Engineer: The target is a recombinase domain-containing protein from Paludibaculum, possibly just one domain of it. Its site is a mostly helical surface, and the design is a 63-residue minibinder.

Target sequence: MGKSERVREVLTGPLTPGELDRRAAEGWHPVAVEWERLVDPAADWRPPVQEVPYGLRVAADNKHLEEHPEEVEIMLGILEGIVEDRPMSRIADELNRRGFRMRTDEAWTQSGVFELLPRLIDFSPRLFKREEWIERRRKLRHAAV

Starting binder: SLTMLELMEIFNRDMKEGPLEEAQERFLRLVKTEGFSKEQQEQLLRAEPIMVKYVKEWKRDNQ

Here is the predicted structure of the unmutated complex.
Amino acid sequence: MGKSERVREVLTGPLTPGELDRRAAEGWHPVAVEWERLVDPAADWRPPVQEVPYGLRVAADNKHLEEHPEEVEIMLGILEGIVEDRPMSRIADELNRRGFRMRTDEAWTQSGVFELLPRLIDFSPRLFKREEWIERRRKLRHAAV
Amino acid sequence: SLTMLELMEIFNRDMKEGPLEEAQERFLRLVKTEGFSKEQQEQLLRAEPIMVKYVKEWKRDNQ
Repeated sequence: MGKSERVREVLTGPLTPGELDRRAAEGWHPVAVEWERLVDPAADWRPPVQEVPYGLRVAADNKHLEEHPEEVEIMLGILEGIVEDRPMSRIADELNRRGFRMRTDEAWTQSGVFELLPRLIDFSPRLFKREEWIERRRKLRHAAV
Repeated sequence: SLTMLELMEIFNRDMKEGPLEEAQERFLRLVKTEGFSKEQQEQLLRAEPIMVKYVKEWKRDNQ
């Protein structure tokens, strides 16, 4: 594309013919379509995993989010690797060795770990303070003895 | 207003797509100007060097 502008609009209902005409008159054209359909709430279907924040899952009532135990364990493993100053490729390898997989059912990669780092700030309670980082690294080294 | 997660995602994208120094300058400005609490600002500032370290690693491995 040359010089262009994109916007994303979350629909609250179906687009009307008038709304479509107005956007076209303003020079807009659609470039992507995302489809959603309802499924039986009693089925195993969940919203696409990437739309639910990592570490959370839809609760059984289909109205609330709750912690996702496996994803919490994965995030804790990544946080431990960060505390120990490990490279992302080693963090990914350790997750794979423990049998963990990404939401895509693919093996963890360093890129997958990297893309999760922003979410870790929300998960970890205020990222460890500098003193706490030093103390956790010390405890981990002693525990390995 | 801008959340901590949104700012961190902006920071990651800026670092991947443009010069690291420009991403750092924008991040530090937004930390101070977007109405974050002092506790939030401290957490974001602690996260910054960690993210910079890992983006440098990411760029090295994805060249």

Analyst: Every structure and binding outcome here is a computer prediction, with nothing measured. The binder's first and third helices cover a hydrophobic patch formed by target Ile82, Met88, Phe114, Leu117, Pro118 and Ile121, with charged residues around it. Each step mutates the parent, meaning the best binder so far, and is compared with it.

Engineer: What do Gln43Arg, Arg46Gln and Glu57Pro do in the third helix?

Analyst: Predicted affinity is far lower. In the parent, Gln43 and Glu57 hydrogen-bond to the target backbone at Ile121 and Met88 respectively, while Arg46 grazes target Arg130. The variant cannot be placed reliably. Proline may disrupt the helix, but its effect is not isolated.

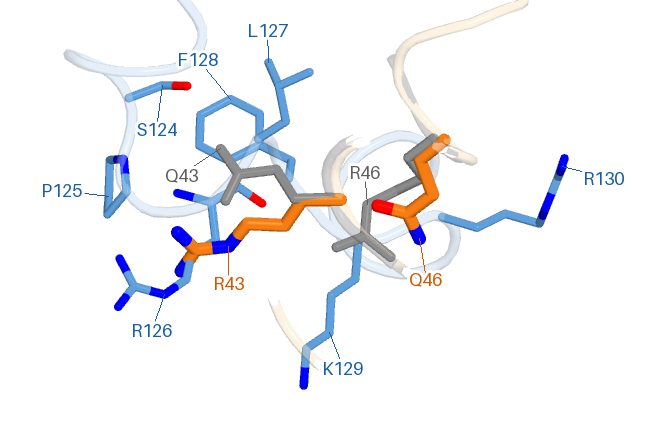
Gln43Arg and Arg46Gln on the parent's pose near target Ser124 through Arg130, with old side chains gray, new ones orange and target residues blue. Throughout, dashed lines are the polar contacts of just the one model drawn; the description keeps to bonds found in a majority of the models.

Engineer: And Ala47Ser, in the same helix?

Analyst: It ranks about the same, so the parent stays. Alanine rests against target Ile121, whereas the more polar serine meets target Phe114, with the binder docked differently.

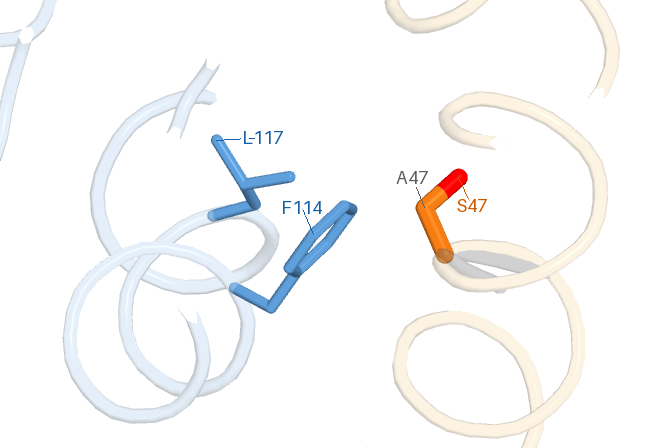
Ala47Ser near target Phe114 and Leu117, with the parent overlaid on the new pose.

Engineer: What about Trp58Phe, toward that helix's end?

Analyst: Predicted binding is essentially unchanged, and the mutation is not kept. Tryptophan lies against target Phe114, while the smaller ring has no lasting contact. The binder also sits differently, which obscures what that packing is worth.

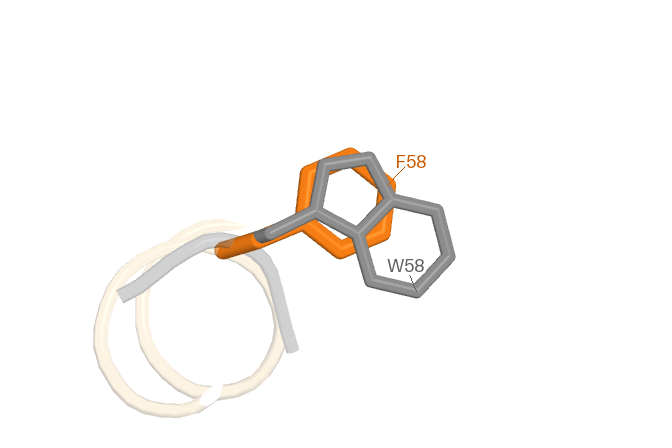
Trp58Phe, with the parent overlaid on the new pose and no target residue near enough to draw.

Engineer: How do Glu39Trp, Ile50Trp and Tyr54Glu fare?

Analyst: They rank far worse, with no dependable pose. In the parent, Glu39 has no steady partner and Ile50 only brushes target Ile82, but Tyr54 nestles against target Ile82, Met88 and Leu117 and hydrogen-bonds to the Arg86 backbone. A charge in that greasy spot is probably costly, though the bulky tryptophans may contribute.

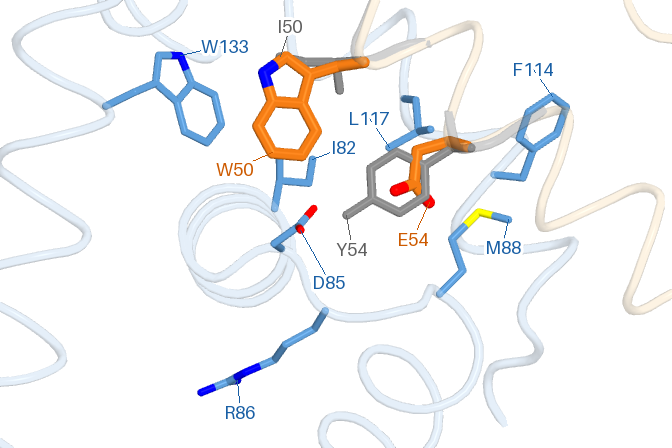
Tyr54Glu and Ile50Trp on the parent's pose, near target Ile82, Met88, Leu117 and Trp133.

Engineer: What does Val55Asp do alone?

Analyst: It is predicted to weaken binding greatly. Valine in the third helix touches target Phe114, and with aspartate no reliable complex emerges. The likely reason is the cost of stripping water from a carboxylate beside an aromatic ring.

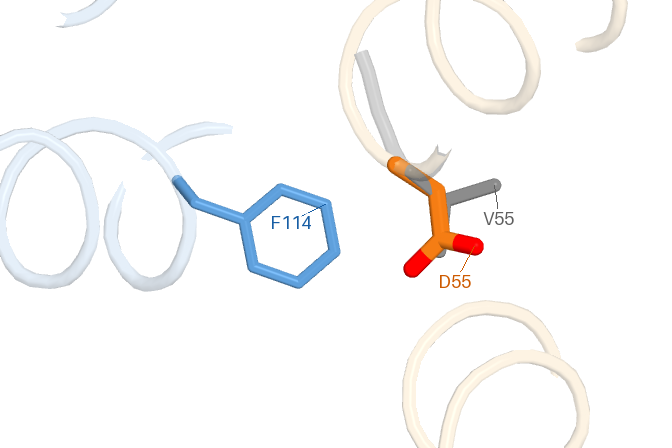
Val55Asp on the parent's pose beside target Phe114.

Engineer: And Met4Gln, Thr33Ser and Arg46Ala, one in each helix?

Analyst: Predicted affinity is about level, so none is carried forward. Gln4 hydrogen-bonds to target Asp122, which methionine only skims, and position 33 stays out of contact. Ala46 trades a glancing touch on target Arg130 for packing and a backbone hydrogen bond with Arg137. New contacts need not bring a net gain.

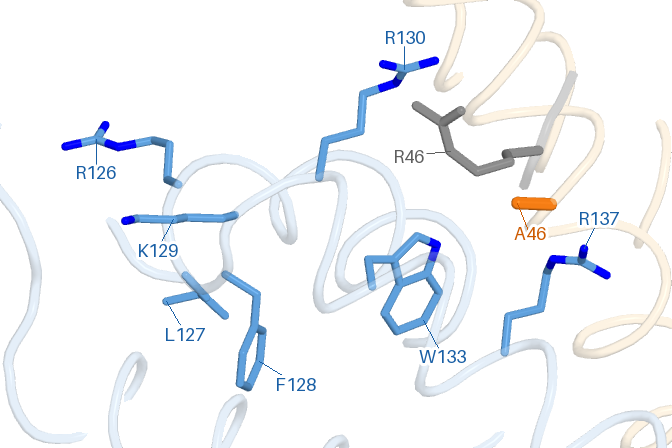
Arg46Ala near target Arg130, Trp133 and Arg137.

Engineer: What happens with Lys16Met in the first helix?

Analyst: The design is predicted to bind far worse and has no trustworthy placement. Lysine lies along target Phe114 and forms a salt bridge with Glu115. Methionine offers a similar hydrophobic reach without the charge, suggesting that the salt bridge matters.

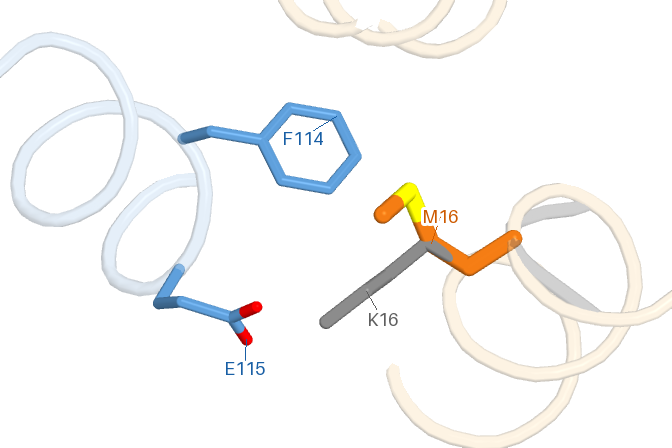
Lys16Met on the parent's pose beside target Phe114 and Glu115.

Engineer: How about Leu5Glu, Gln43His and Arg46Glu?

Analyst: Predicted affinity is far higher, and this becomes the parent. Glu5 keeps leucine's packing on target Pro118 and Asp122 and adds a salt bridge to Arg119, despite Asp122's like charge. His43 retains the hydrogen bond to the target's Ile121 backbone, adds one to Ser124, and presses against Ile121 and Pro125. Glu46 pairs with target Arg141, replacing an arginine that hardly engages. Matching the target's arginines plausibly helps, but no single mutation can take the credit.

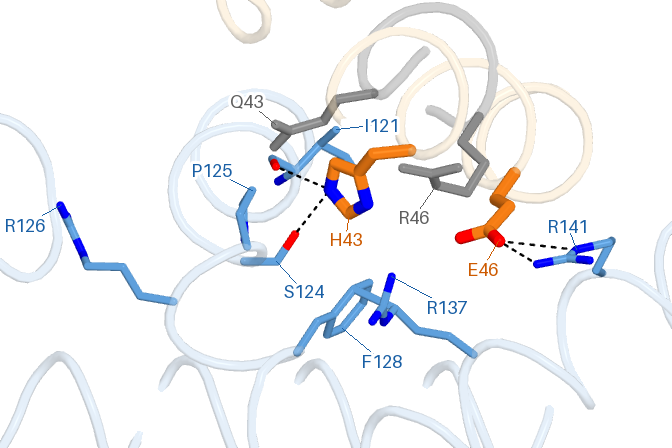
Gln43His and Arg46Glu near target Ile121, Ser124, Pro125 and Arg141.

Engineer: From that parent, what does Glu57Ile do?

Analyst: Predicted binding is sharply reduced. Glutamate rests on target Pro87 and Met88 and hydrogen-bonds to the Met88 backbone. Isoleucine's side chain cannot make that bond and settles against target Ile82, Asp85 and Met88. The binder shifts and loses some first-helix packing, so the glutamate may hold it in register.

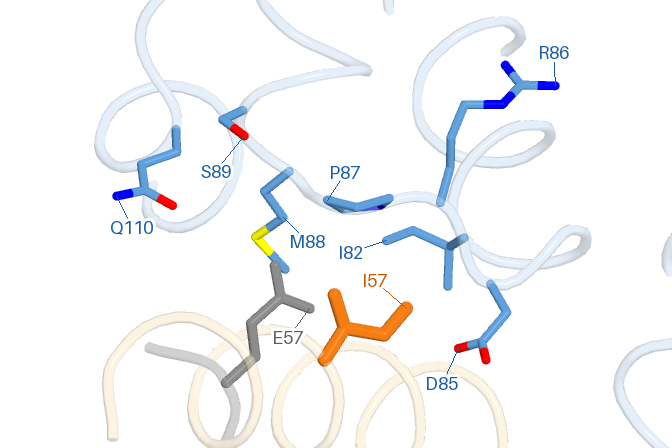
Glu57Ile near target Ile82, Asp85, Pro87 and Met88.

Engineer: And Met4Tyr, early in the first helix?

Analyst: It ranks far worse. Tyrosine keeps methionine's contact with target Asp122 and adds Ile121, while distant binder Asn62 loses its hydrogen bond to target Gln110. These contacts do not explain so large a drop.

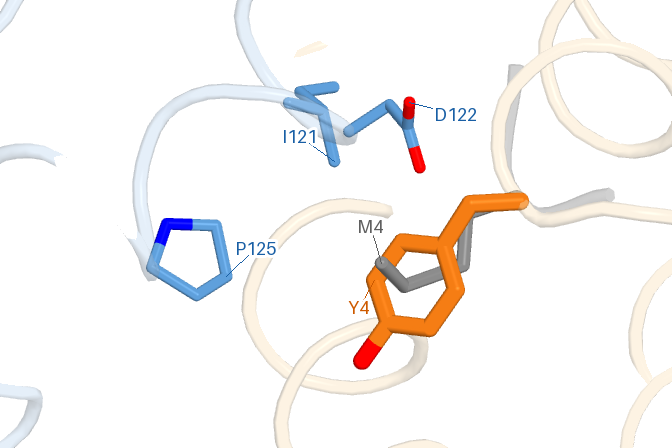
Met4Tyr near target Ile121, Asp122 and Pro125.

Engineer: What comes of Met4Phe, Glu42Ala and Ile50Val?

Analyst: Predicted affinity is much lower, and the docking is uncertain. The parent's Met4 touches target Asp122, its Ile50 touches target Leu140, and its Glu42 has no steady partner. An aromatic ring at position 4 may again be unwelcome, though the mutations are not separated.

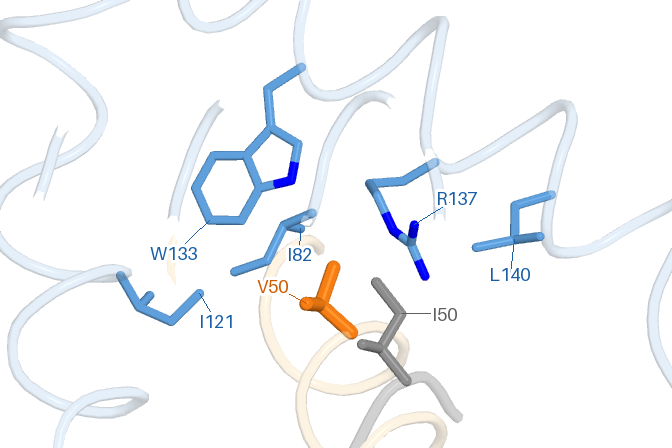
Ile50Val near target Ile82, Trp133, Arg137 and Leu140.

Engineer: And Ile50Val with Glu39Thr and Glu57Met?

Analyst: That combination is predicted to bind far worse, with no convincing pose. Glu39 has no stable contact to lose, but valine shortens the side chain reaching target Leu140, and methionine cannot reproduce glutamate's bond to the target's Met88 backbone. The latter fits the Glu57Ile result, without clearing valine.

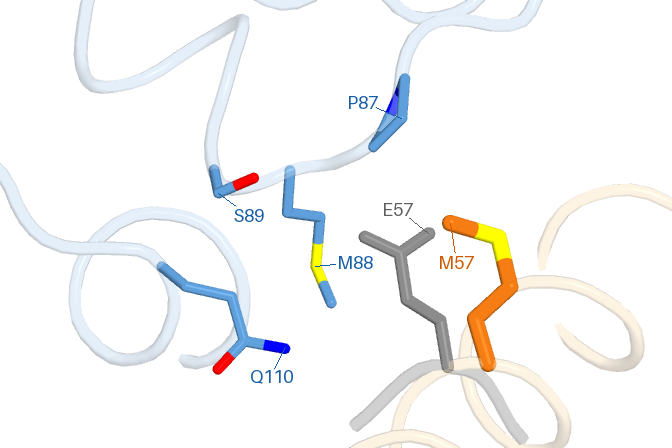
Glu57Met on the parent's pose near target Pro87, Met88, Ser89 and Gln110.

Engineer: What about Glu5Leu, His43Glu and Glu46Arg?

Analyst: They are predicted to weaken binding greatly. The salt bridges to target Arg119 and Arg141 disappear, along with histidine's hydrogen bonds, and the binder docks differently. Leu5 now meets target Leu79 and Phe128, Glu43 bonds to the target's Met88 backbone, and Arg46 bonds to target Gln110 and Ser111. These substitutes apparently fail to compensate.

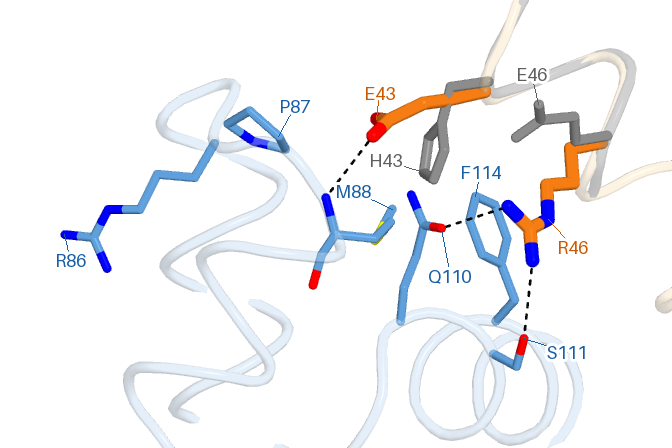
His43Glu and Glu46Arg near target Met88, Gln110, Ser111 and Phe114, with the parent overlaid on the new pose.

Engineer: What does Asn12His do in the first helix?

Analyst: Predicted binding is improved, and His12 joins the parent. Asparagine touches only target Phe114. Histidine hydrogen-bonds to that residue's backbone and spreads across Phe114, Glu115 and Pro118, so a flat, polar ring seems to suit this mixed surface. Nearby, binder Met4 moves from target Asp122 to Ile121.

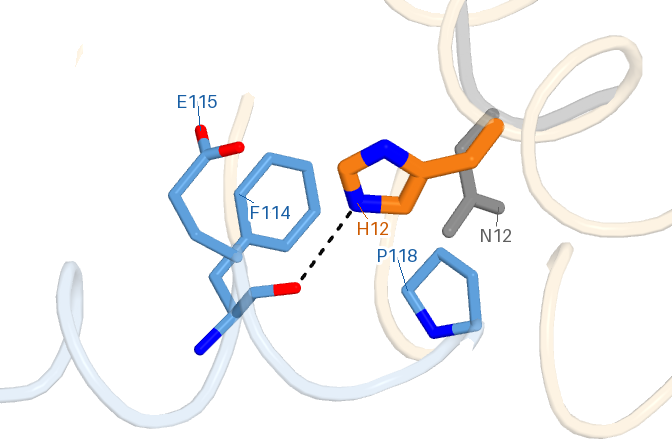
Asn12His near target Phe114, Glu115 and Pro118, with the previous parent overlaid on the new pose.

Engineer: How does Tyr54Ile fare in that background?

Analyst: It ranks worse. Isoleucine keeps the packing on target Ile82, Met88 and Leu117 and adds Phe114, but lacks tyrosine's hydrogen bond to the Arg86 backbone. Binder Glu57 also loses its bond to target Met88. Hydrophobic packing alone seems to hold this region less well.

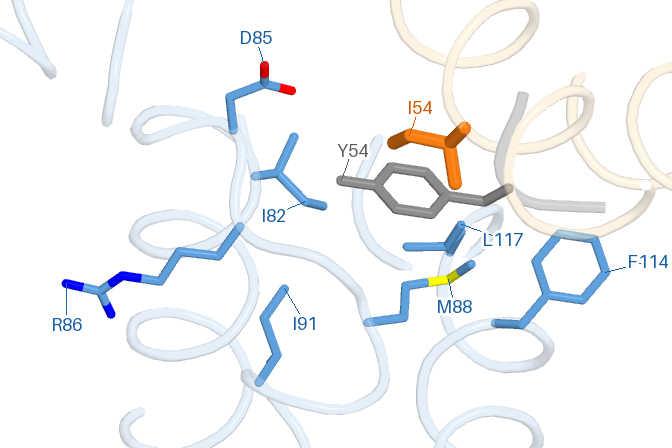
Tyr54Ile among target Ile82, Arg86, Met88, Phe114 and Leu117.

Engineer: And a step with Glu5Asp, Ala47Leu and Val55Thr?

Analyst: Predicted affinity hardly moves, and the parent stays. The shorter Asp5 loses the salt bridge to target Arg119 while remaining near Asp122. Leu47 reaches target Leu120 and Ile121, where alanine makes little contact, and Thr55 preserves valine's contact with target Phe114. Gains and losses may cancel.

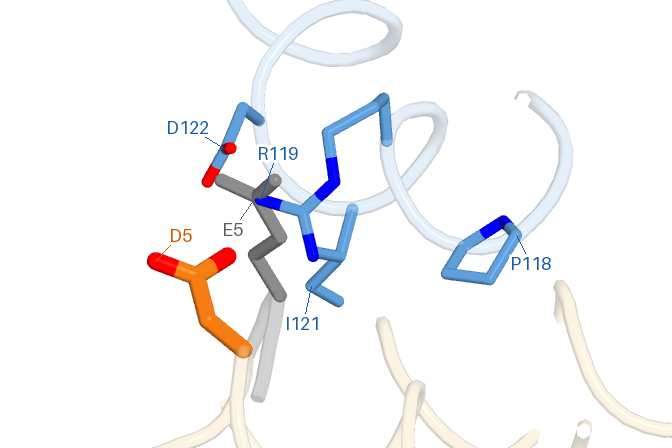
Glu5Asp near target Pro118, Arg119, Ile121 and Asp122.

Engineer: What about Glu5Val, Arg13Ile and Glu46Val?

Analyst: They rank about level with the parent and are not kept. In this parent, Glu5 and Glu46 form salt bridges with target Arg119 and Arg137. Val5 instead packs against target Arg119, Ile121 and Asp122, and Val46 against target Trp133 and Arg137. Position 13 has no steady contact either way. Packing can apparently stand in for those charge pairs.

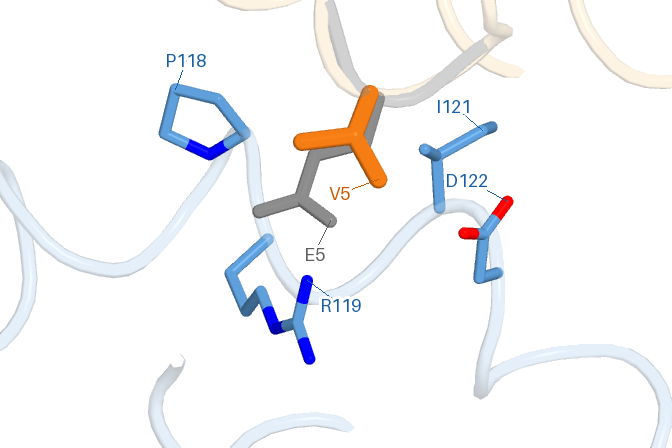
Glu5Val near target Pro118, Arg119, Ile121 and Asp122.

Engineer: How do Met4Val, Glu6Leu and His43Glu turn out?

Analyst: Predicted binding is reduced. Val4 gives up methionine's packing on target Ile121, and position 6 remains out of contact. Glu43 only grazes target Ile121 and Pro125, losing histidine's backbone hydrogen bond, while binder Glu42 loses a salt bridge to target Arg130. Position 43 is a plausible cause, but it never changes alone.

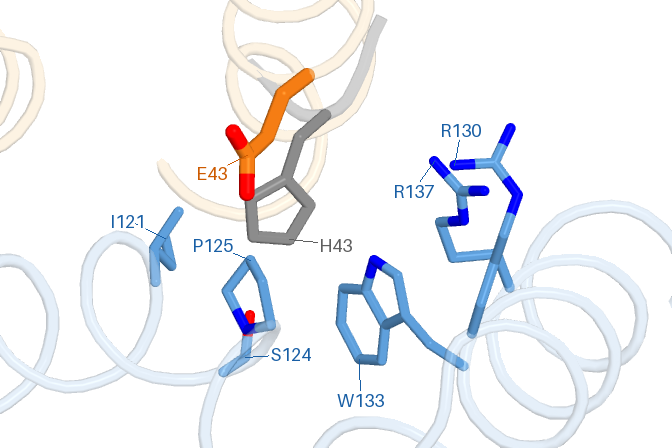
His43Glu near target Ile121, Ser124, Pro125 and Arg130.

Engineer: And Arg26Gln, in the second helix?

Analyst: Predicted binding is effectively unchanged, so arginine stays. Neither side chain makes lasting contact with the target, which probably accounts for the result.

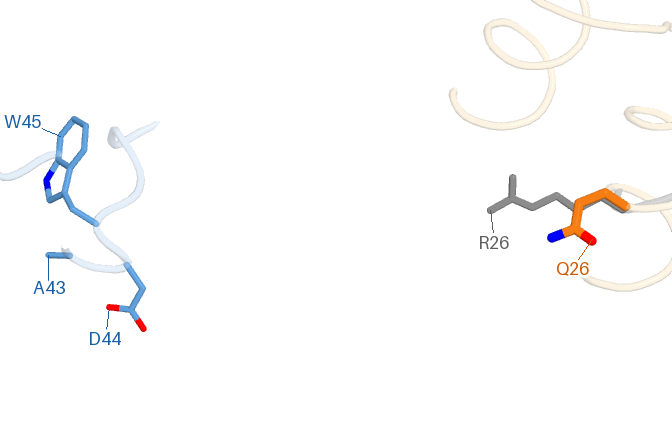
Arg26Gln with the target's Ala43, Asp44 and Trp45.

Engineer: Which design is best overall?

Analyst: The one carrying Leu5Glu, Asn12His, Gln43His and Arg46Glu. It is predicted to bind far better than the start, and its interface is modelled with confidence.

Final binder: SLTMEELMEIFHRDMKEGPLEEAQERFLRLVKTEGFSKEQQEHLLEAEPIMVKYVKEWKRDNQ

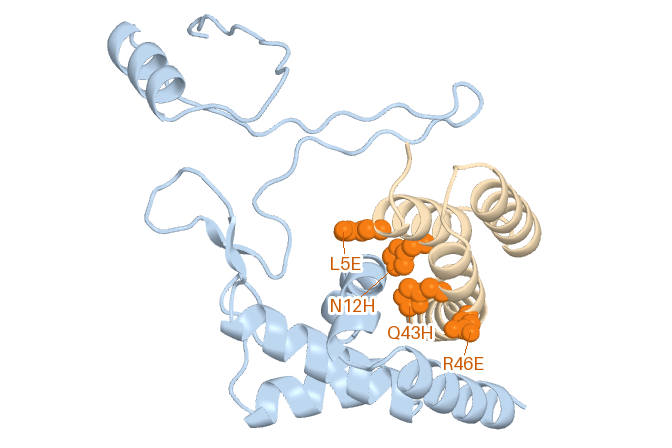
The final complex, with the target pale blue, the binder pale orange and side chains that differ from the start as orange spheres.

Engineer: What does this target want from a binder?

Analyst: The predictions favor a covered hydrophobic patch, edged by hydrogen bonds to the target backbone. Single mutations give the clearest support. They favor binder His12 against target Phe114, a positive Lys16 beside target Glu115, and Tyr54 for both packing and its bond to target Arg86. They also favor Glu57 at the target's Met88 backbone and an uncharged residue at binder position 55, such as valine, with threonine tolerated in combination. Binder Met8 and Met51 cover the patch too, but are untested.

Grouped mutations support binder His43 against target Ile121. At binder positions 5 and 46, glutamates pair with target arginines, although valines do about as well. Binder positions 26, 47 and 58 tolerate the changes tried.

The predictions argue against acids at binder positions 54 and 55, removing the charge at 16, and proline or hydrophobic replacements at 57. They also disfavor aromatic rings at 4 and glutamate at 43, though the evidence against acids at 43 and 54 comes only from combined mutations.